Engineer: How does a nanobody grip a stretch of strand and loop where backbone groups need hydrogen bonds and greasy side chains alternate with charged ones? The site is on a Spirochaetota phosphoglycolate phosphatase.

Target: MRIYRIPQKTRTIIFDIDGTLYTDKLYVFEQVDAQVRHFAHIRGISEQAARHMIAGYRKTWSASHGGKKISLGNTFAAFGIPIETSVKWREMLLAPEHYLHPDPLLQQTISTLKERFALICVTNNPVAAARRTLAAIGADTLLPDIIGLDTCGKSKPAKEVLELAAERTATPFSQCLSVGDRYDIDVALPLELGMGGIVVSGVEEVYQLPELLCPRHIAPGT

Starting nanobody, numbered sequentially: AVQLQASGGGFVQPGGSLRLSCAASGFTVSDYMMGWFRQAPGKEREFVSAILYDDTNTYYADSVKGRFTISRDNSKNTVYLQMNSLRAEDTATYYCARISEIELSGGRVSATADVWGQGTQVTVSS

Predicted complex (target, then binder):
Amino acid sequence: MRIYRIPQKTRTIIFDIDGTLYTDKLYVFEQVDAQVRHFAHIRGISEQAARHMIAGYRKTWSASHGGKKISLGNTFAAFGIPIETSVKWREMLLAPEHYLHPDPLLQQTISTLKERFALICVTNNPVAAARRTLAAIGADTLLPDIIGLDTCGKSKPAKEVLELAAERTATPFSQCLSVGDRYDIDVALPLELGMGGIVVSGVEEVYQLPELLCPRHIAPGT
Amino acid sequence: AVQLQASGGGFVQPGGSLRLSCAASGFTVSDYMMGWFRQAPGKEREFVSAILYDDTNTYYADSVKGRFTISRDNSKNTVYLQMNSLRAEDTATYYCARISEIELSGGRVSATADVWGQGTQVTVSS
């Protein structure tokens, strides 16, 4: 767990979902591979040929851009698939319930945090896909507030998404804490805007947040 | 200019006490995580203690737990390290720092600093 800033008067926690509220390597792989298999079907090529084509493009792009990573959506756009089309593939193709299971320890963690903080999810997935993921881990009723890709038409990092999260929770930036698994996507811009930021390596570090944020002698979110 | 000025080092006998001070200028200490590091001759610089934005959120290296106390006085823009029950192995140059990140992993604490103070020497000898 990497702690960059915890506001003294934290009132709202902004959670990433994928790689943060669950850690499942098979599902992370499937989210990519399901879309690549669908691309193969559309192009009338084998799945192996599509995997090679996509991986080859991403490798070549990274080599010419200082080792930066291109998104899967922008990769498909380079092959003539509009980004809005590949985003809809995530809603159609992904079945989190085949990989993820109810997580009682997460449910207890979130319930404890809700006693002191407003909680809101911010994800680069569509809201419907995000809600299915939360349902698969048993957290959908505990985390009803989701800002997804289709909410503002913006993906993280974007100020508009963070402004909406603050507005929906009636919380100034200085009292928001962003928690995610990727510094550049989930934490860098929040810190620049005066929010707090924590990078977690997976859900096991999310379980530790009540002890970190709710010590016996800390007053509730004042 | 962002600066940290550490002071309060000196010579002390084993079992003695010292209080180190770190005066900050160019920024407000309450807006940052702050910490202490030390470096003994021939060794790498090591984490000693950190204080987060909440003064009750403090962290210590295992070697100093229960003996050292980090604190700050926001009205003086100053961070302190109270060192009690000093041992010969505590002999080092002590550095205060502004911390940009803290890693908590498996009961271990490590920290990265973006501003360093000049060191103050602590010598514990019989």

Analyst: It has to match both shape and polarity. All structures and binding changes here are computed, not measured.

Engineer: The first round is S100E, in the binder's CDR3, where serine grazes target I3 and Y4. Verdict?

Analyst: Strongly detrimental, by prediction. No reliable bound arrangement emerges, perhaps because a longer, charged side chain fits poorly beside those hydrophobic residues.

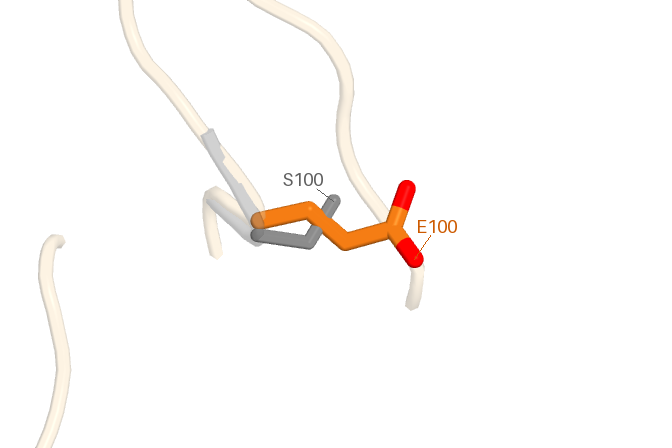
S100E is overlaid on the earlier pose, old side chain gray and new orange, with target residues, blue in other close-ups, too distant to draw. These views use one predicted model apiece and draw its polar contacts as dashes; the description keeps to bonds found in a majority of the models.

Engineer: In CDR2, L52 lightly contacts target I3 and I6. Does binding get worse or better with L52M?

Analyst: Worse, most likely. The binder's placement becomes uncertain. Leucine's branched shape may support this region better than flexible methionine.

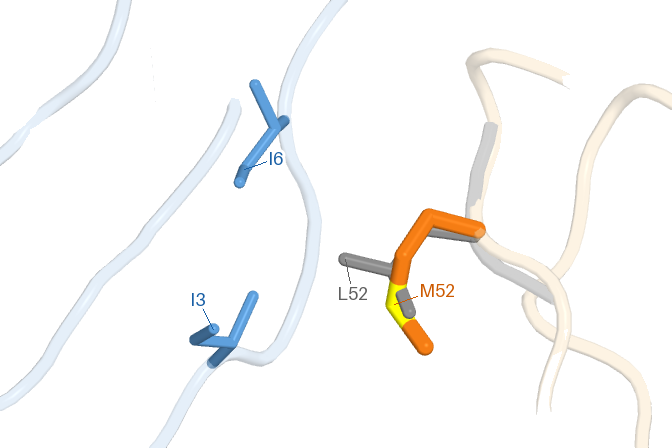
L52M is overlaid on the earlier pose beside target I3 and I6.

Engineer: CDR3's I102 pairs backbone to backbone with target I3. Which binds more tightly, I102L or the baseline?

Analyst: I102L, by a large predicted margin, so it becomes the baseline. Leucine keeps the hydrogen bond and also packs against I3, while binder D54 gains contact with target P215. Moving the branch point outward probably improves the fit.

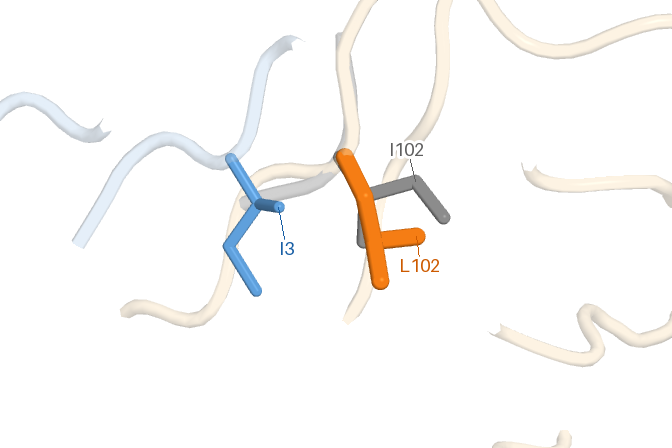
I102L is shown with target I3.

Engineer: CDR2's Y53 rests on target I6 and hydrogen-bonds to the backbone of target L213. Verdict on Y53V?

Analyst: Predicted to be very detrimental, with no convincing docked position. Valine's side chain cannot hydrogen-bond, and its branching near the backbone may suit this loop poorly.

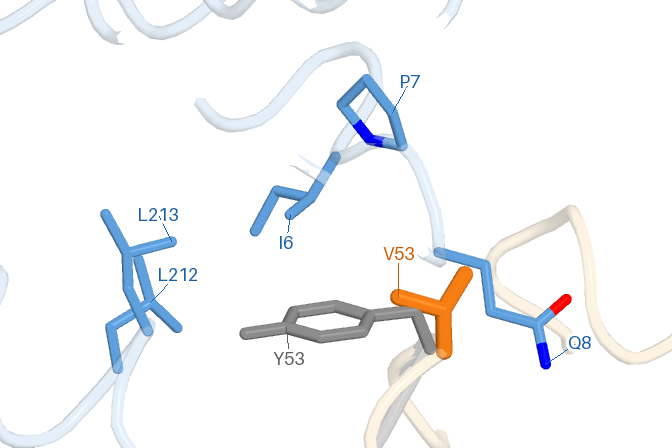
Y53V is overlaid on the earlier pose near target I6, Q8 and L213.

Engineer: CDR3's E103 lies against target R2. Is binding worse or better with E103R?

Analyst: Better, most likely, and the substitution is kept. Arginine also lies against R2, despite their like charges. Arginines can stack, but the contacts alone don't explain the gain.

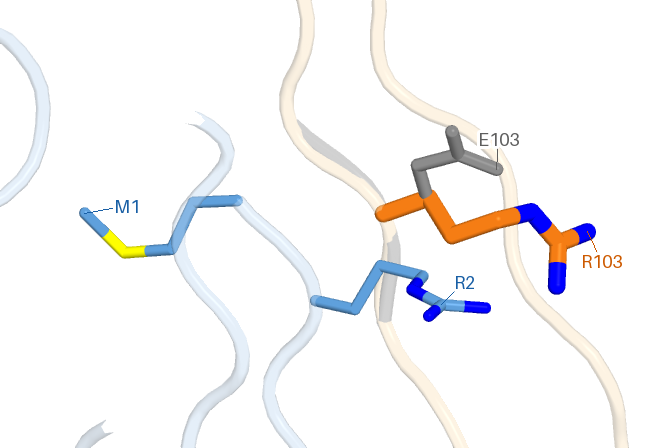
E103R is shown with target M1 and R2.

Engineer: In CDR1, S30 just reaches target Q8. Which holds more tightly, S30I or the baseline?

Analyst: Neither; they are predicted to be equivalent, so serine stays. Isoleucine packs against Q8, but a hydrocarbon probably gains little from that polar partner.

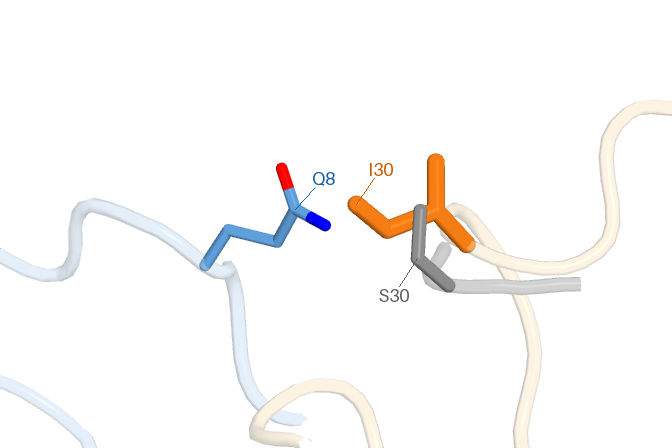
S30I is shown with target Q8.

Engineer: CDR1's M33 nestles against target I3 and Y4. Verdict on M33V?

Analyst: Detrimental, as modelled. Valine makes no lasting target contact, probably for lack of reach. Hydrogen bonds appear from binder S30, Y53 and E101 to target Q8, the L213 backbone and Y4, respectively, but apparently don't compensate.

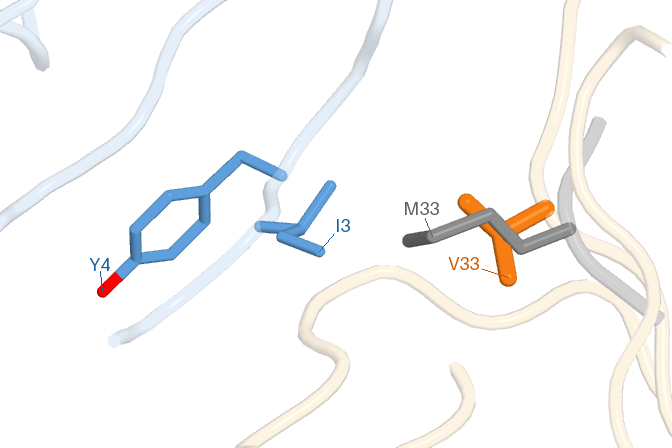
M33V is shown with target I3 and Y4.

Engineer: CDR2's T56 brushes target R216. Does T56E weaken or strengthen binding?

Analyst: It is expected to weaken it. Glutamate still only brushes R216 and forms no salt bridge, though binder E101 gains a hydrogen bond to target Y4. These contacts leave the loss unexplained.

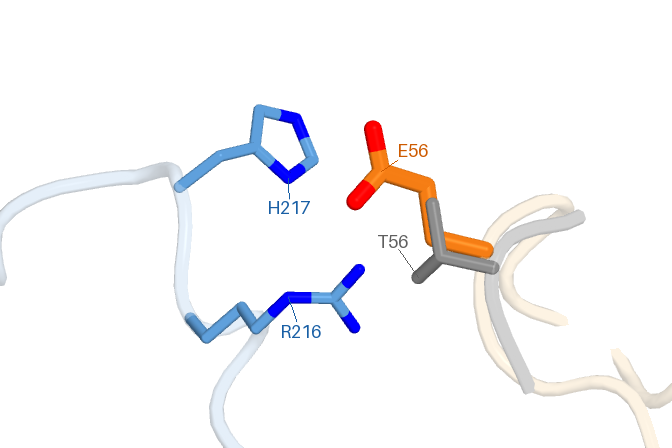
T56E is shown with target R216 and H217.

Engineer: Binder Y53 now leans on target I6 and Q8. Compare Y53N with the baseline: which binds more tightly?

Analyst: Y53N, by prediction, and it becomes the baseline. Asparagine hydrogen-bonds to the I6 backbone, while its own backbone bonds to Q8. Well-placed polar contacts seem to matter more here than bulk, which would also account for valine's result.

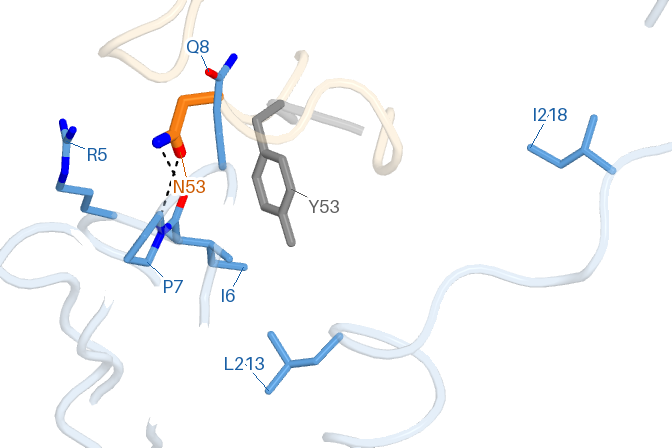
Y53N is shown with target residues including I6, P7 and Q8.

Engineer: CDR1's D31 hydrogen-bonds through its backbone to target R5. Verdict on D31T?

Analyst: Neutral in the predictions, so aspartate remains. Threonine loses that bond and only skims target Q8, suggesting the bond contributes little.

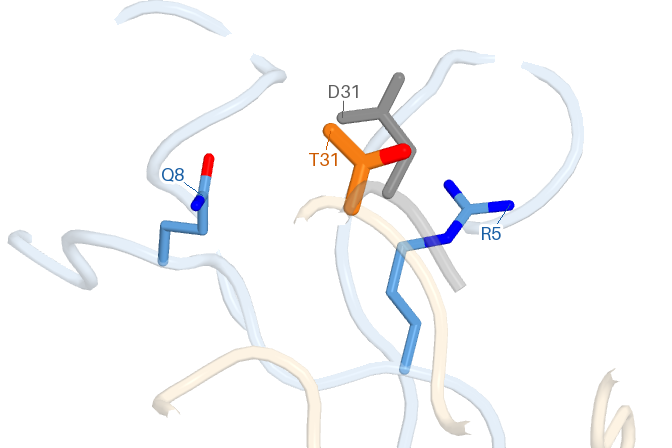
D31T is shown with target R5 and Q8.

Engineer: CDR2's D54 has only glancing contact with target L212. Is binding worse or better with D54G?

Analyst: Most likely neither, and the baseline stands. Glycine has no persistent target contact, but there was probably little to lose.

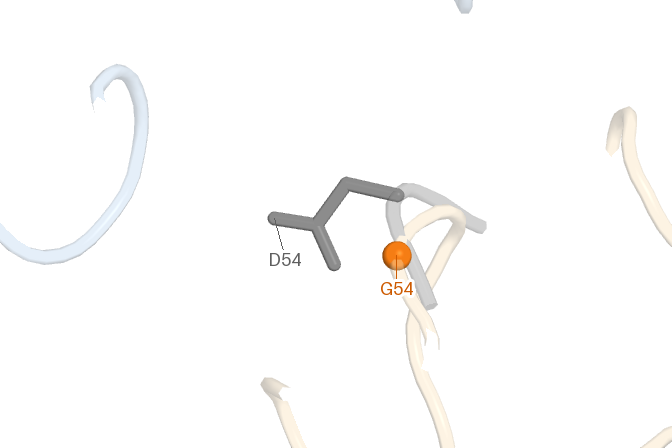
D54G is shown with the old binder overlaid on the new pose and no target residue near enough to draw.

Engineer: Back to binder D31 and its backbone bond to target R5. Which binds more tightly, D31Y or the baseline?

Analyst: Neither; the predictions look alike, so D31 stays. Tyrosine trades the bond for packing against target Q8. This position appears tolerant.

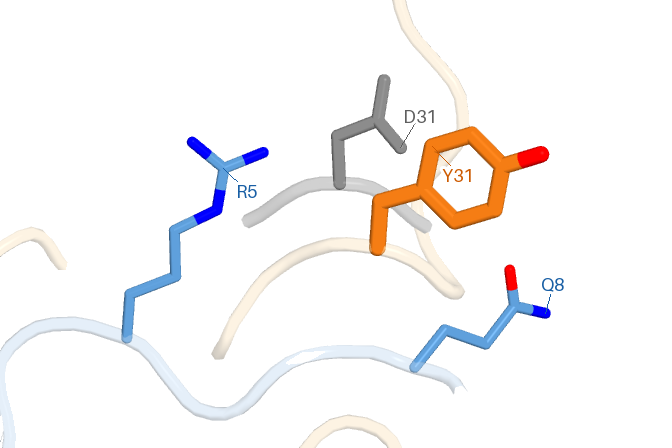
D31Y is shown with target R5 and Q8.

Engineer: D54T replaces the aspartate that grazes target L212. Verdict?

Analyst: Computed as neutral, and not kept. Threonine settles against target I6, a contact perhaps too small to matter.

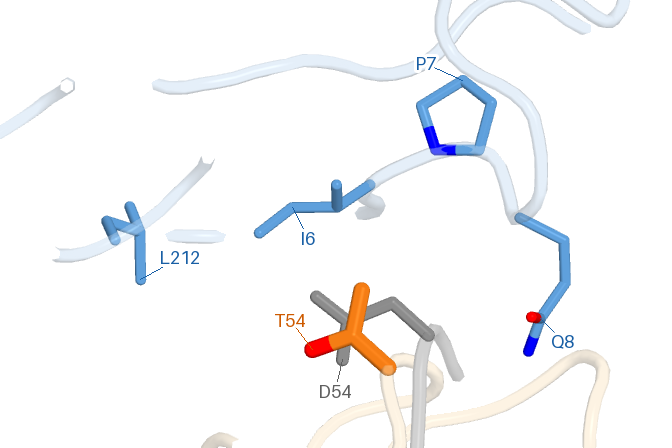
D54T is shown with target I6, P7, Q8 and L212.

Engineer: D54W puts a large ring at that same marginal contact with target L212. Worse or better?

Analyst: Neither is expected, so aspartate stays. Tryptophan lies against target Q8 and P215. With glycine, threonine and tryptophan all comparable, this side chain probably carries little of the interface.

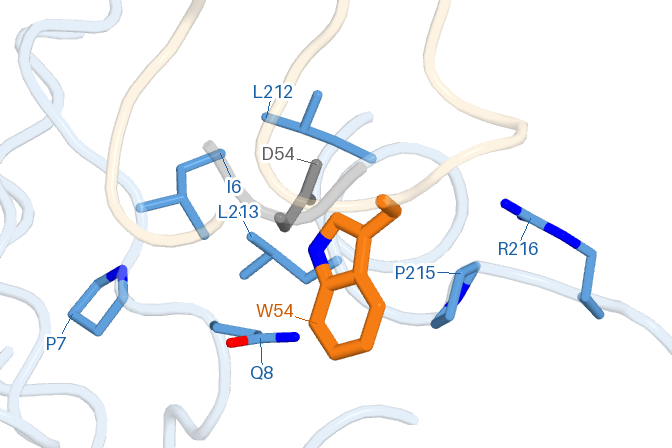
D54W is shown with target residues including Q8, L212 and P215.

Engineer: Binder M33 still sits against target I3 and Y4. Which holds more tightly, M33P or the baseline?

Analyst: They are modelled as equivalent, and methionine remains. Proline keeps the Y4 contact. Binder Y32, L52 and N53 gain packing with target R5, I3 and I6, respectively, while N53 loses its bond to the I6 backbone. Retaining Y4, with help from neighbours, may be what separates proline from valine.

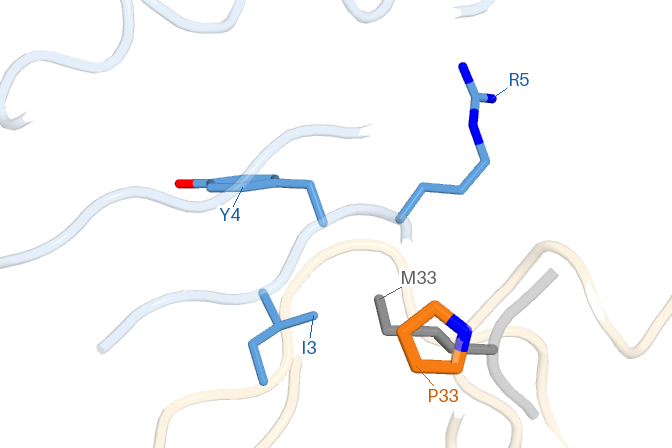
M33P is shown with target I3, Y4 and R5.

Engineer: Binder L102 meets target I3 through both backbone pairing and packing. Verdict on L102W?

Analyst: Severely detrimental, by prediction. No credible complex emerges. The bulky indole probably cannot fit while the backbones stay paired.

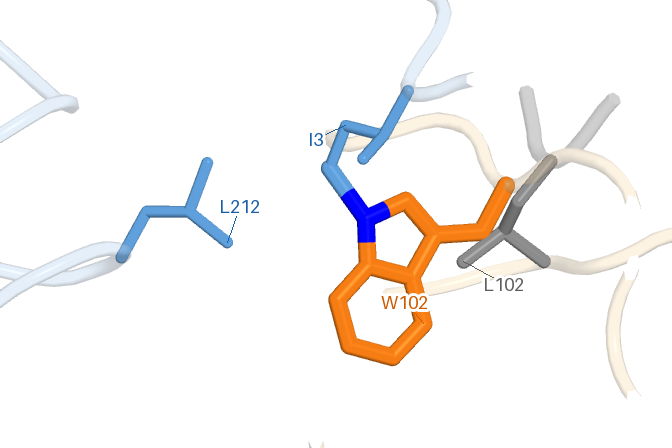
L102W is shown with target I3 and L212.

Engineer: CDR3's E101 packs against target R2 and Y4 and hydrogen-bonds to Y4. Does binding get worse or better with E101I?

Analyst: Worse, most likely. Isoleucine preserves the packing but loses the hydrogen bond. That bond, and perhaps the negative charge near R2, seem to matter.

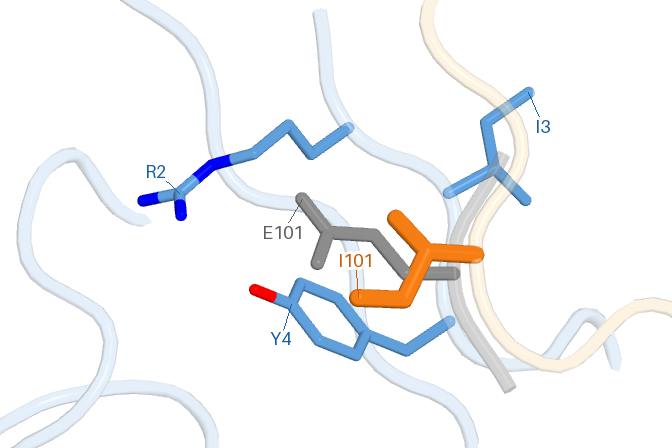
E101I is shown with target R2, I3 and Y4.

Engineer: Which design leads after these rounds?

Analyst: Y53N+I102L+E103R, predicted to bind far better than the starting nanobody, with a confidently modelled interface.

Its sequence: AVQLQASGGGFVQPGGSLRLSCAASGFTVSDYMMGWFRQAPGKEREFVSAILNDDTNTYYADSVKGRFTISRDNSKNTVYLQMNSLRAEDTATYYCARISELRLSGGRVSATADVWGQGTQVTVSS

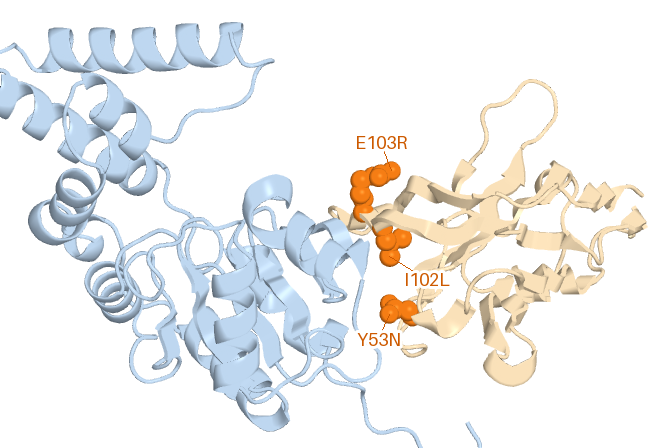
The final complex shows the target in pale blue and the binder in pale orange, with the Y53N+I102L+E103R side chains as orange spheres.

Engineer: What does this target want from a binder?

Analyst: The predictions favor a CDR3 that pairs with the target's first strand, the backbones of binder L102 and L104 bonding to target I3 and M1, and both leucines packing against I3. At binder position 102, leucine is strongly preferred to isoleucine or tryptophan. Alongside it, they favor glutamate at 101, hydrogen-bonding to target Y4, and arginine over glutamate at 103.

In the other loops, they favor methionine or proline at 33, in contact with target Y4, and asparagine at 53 to engage target I6 and Q8. Binder positions 30, 31 and 54 accept the substitutions tried, but new packing there brings no predicted gain.

The predictions argue against valine at 33 or 53, methionine at 52, isoleucine at 101, a bulky ring at 102, and glutamate at 56 or 100. A nearby target arginine is not reason enough to choose an acidic side chain.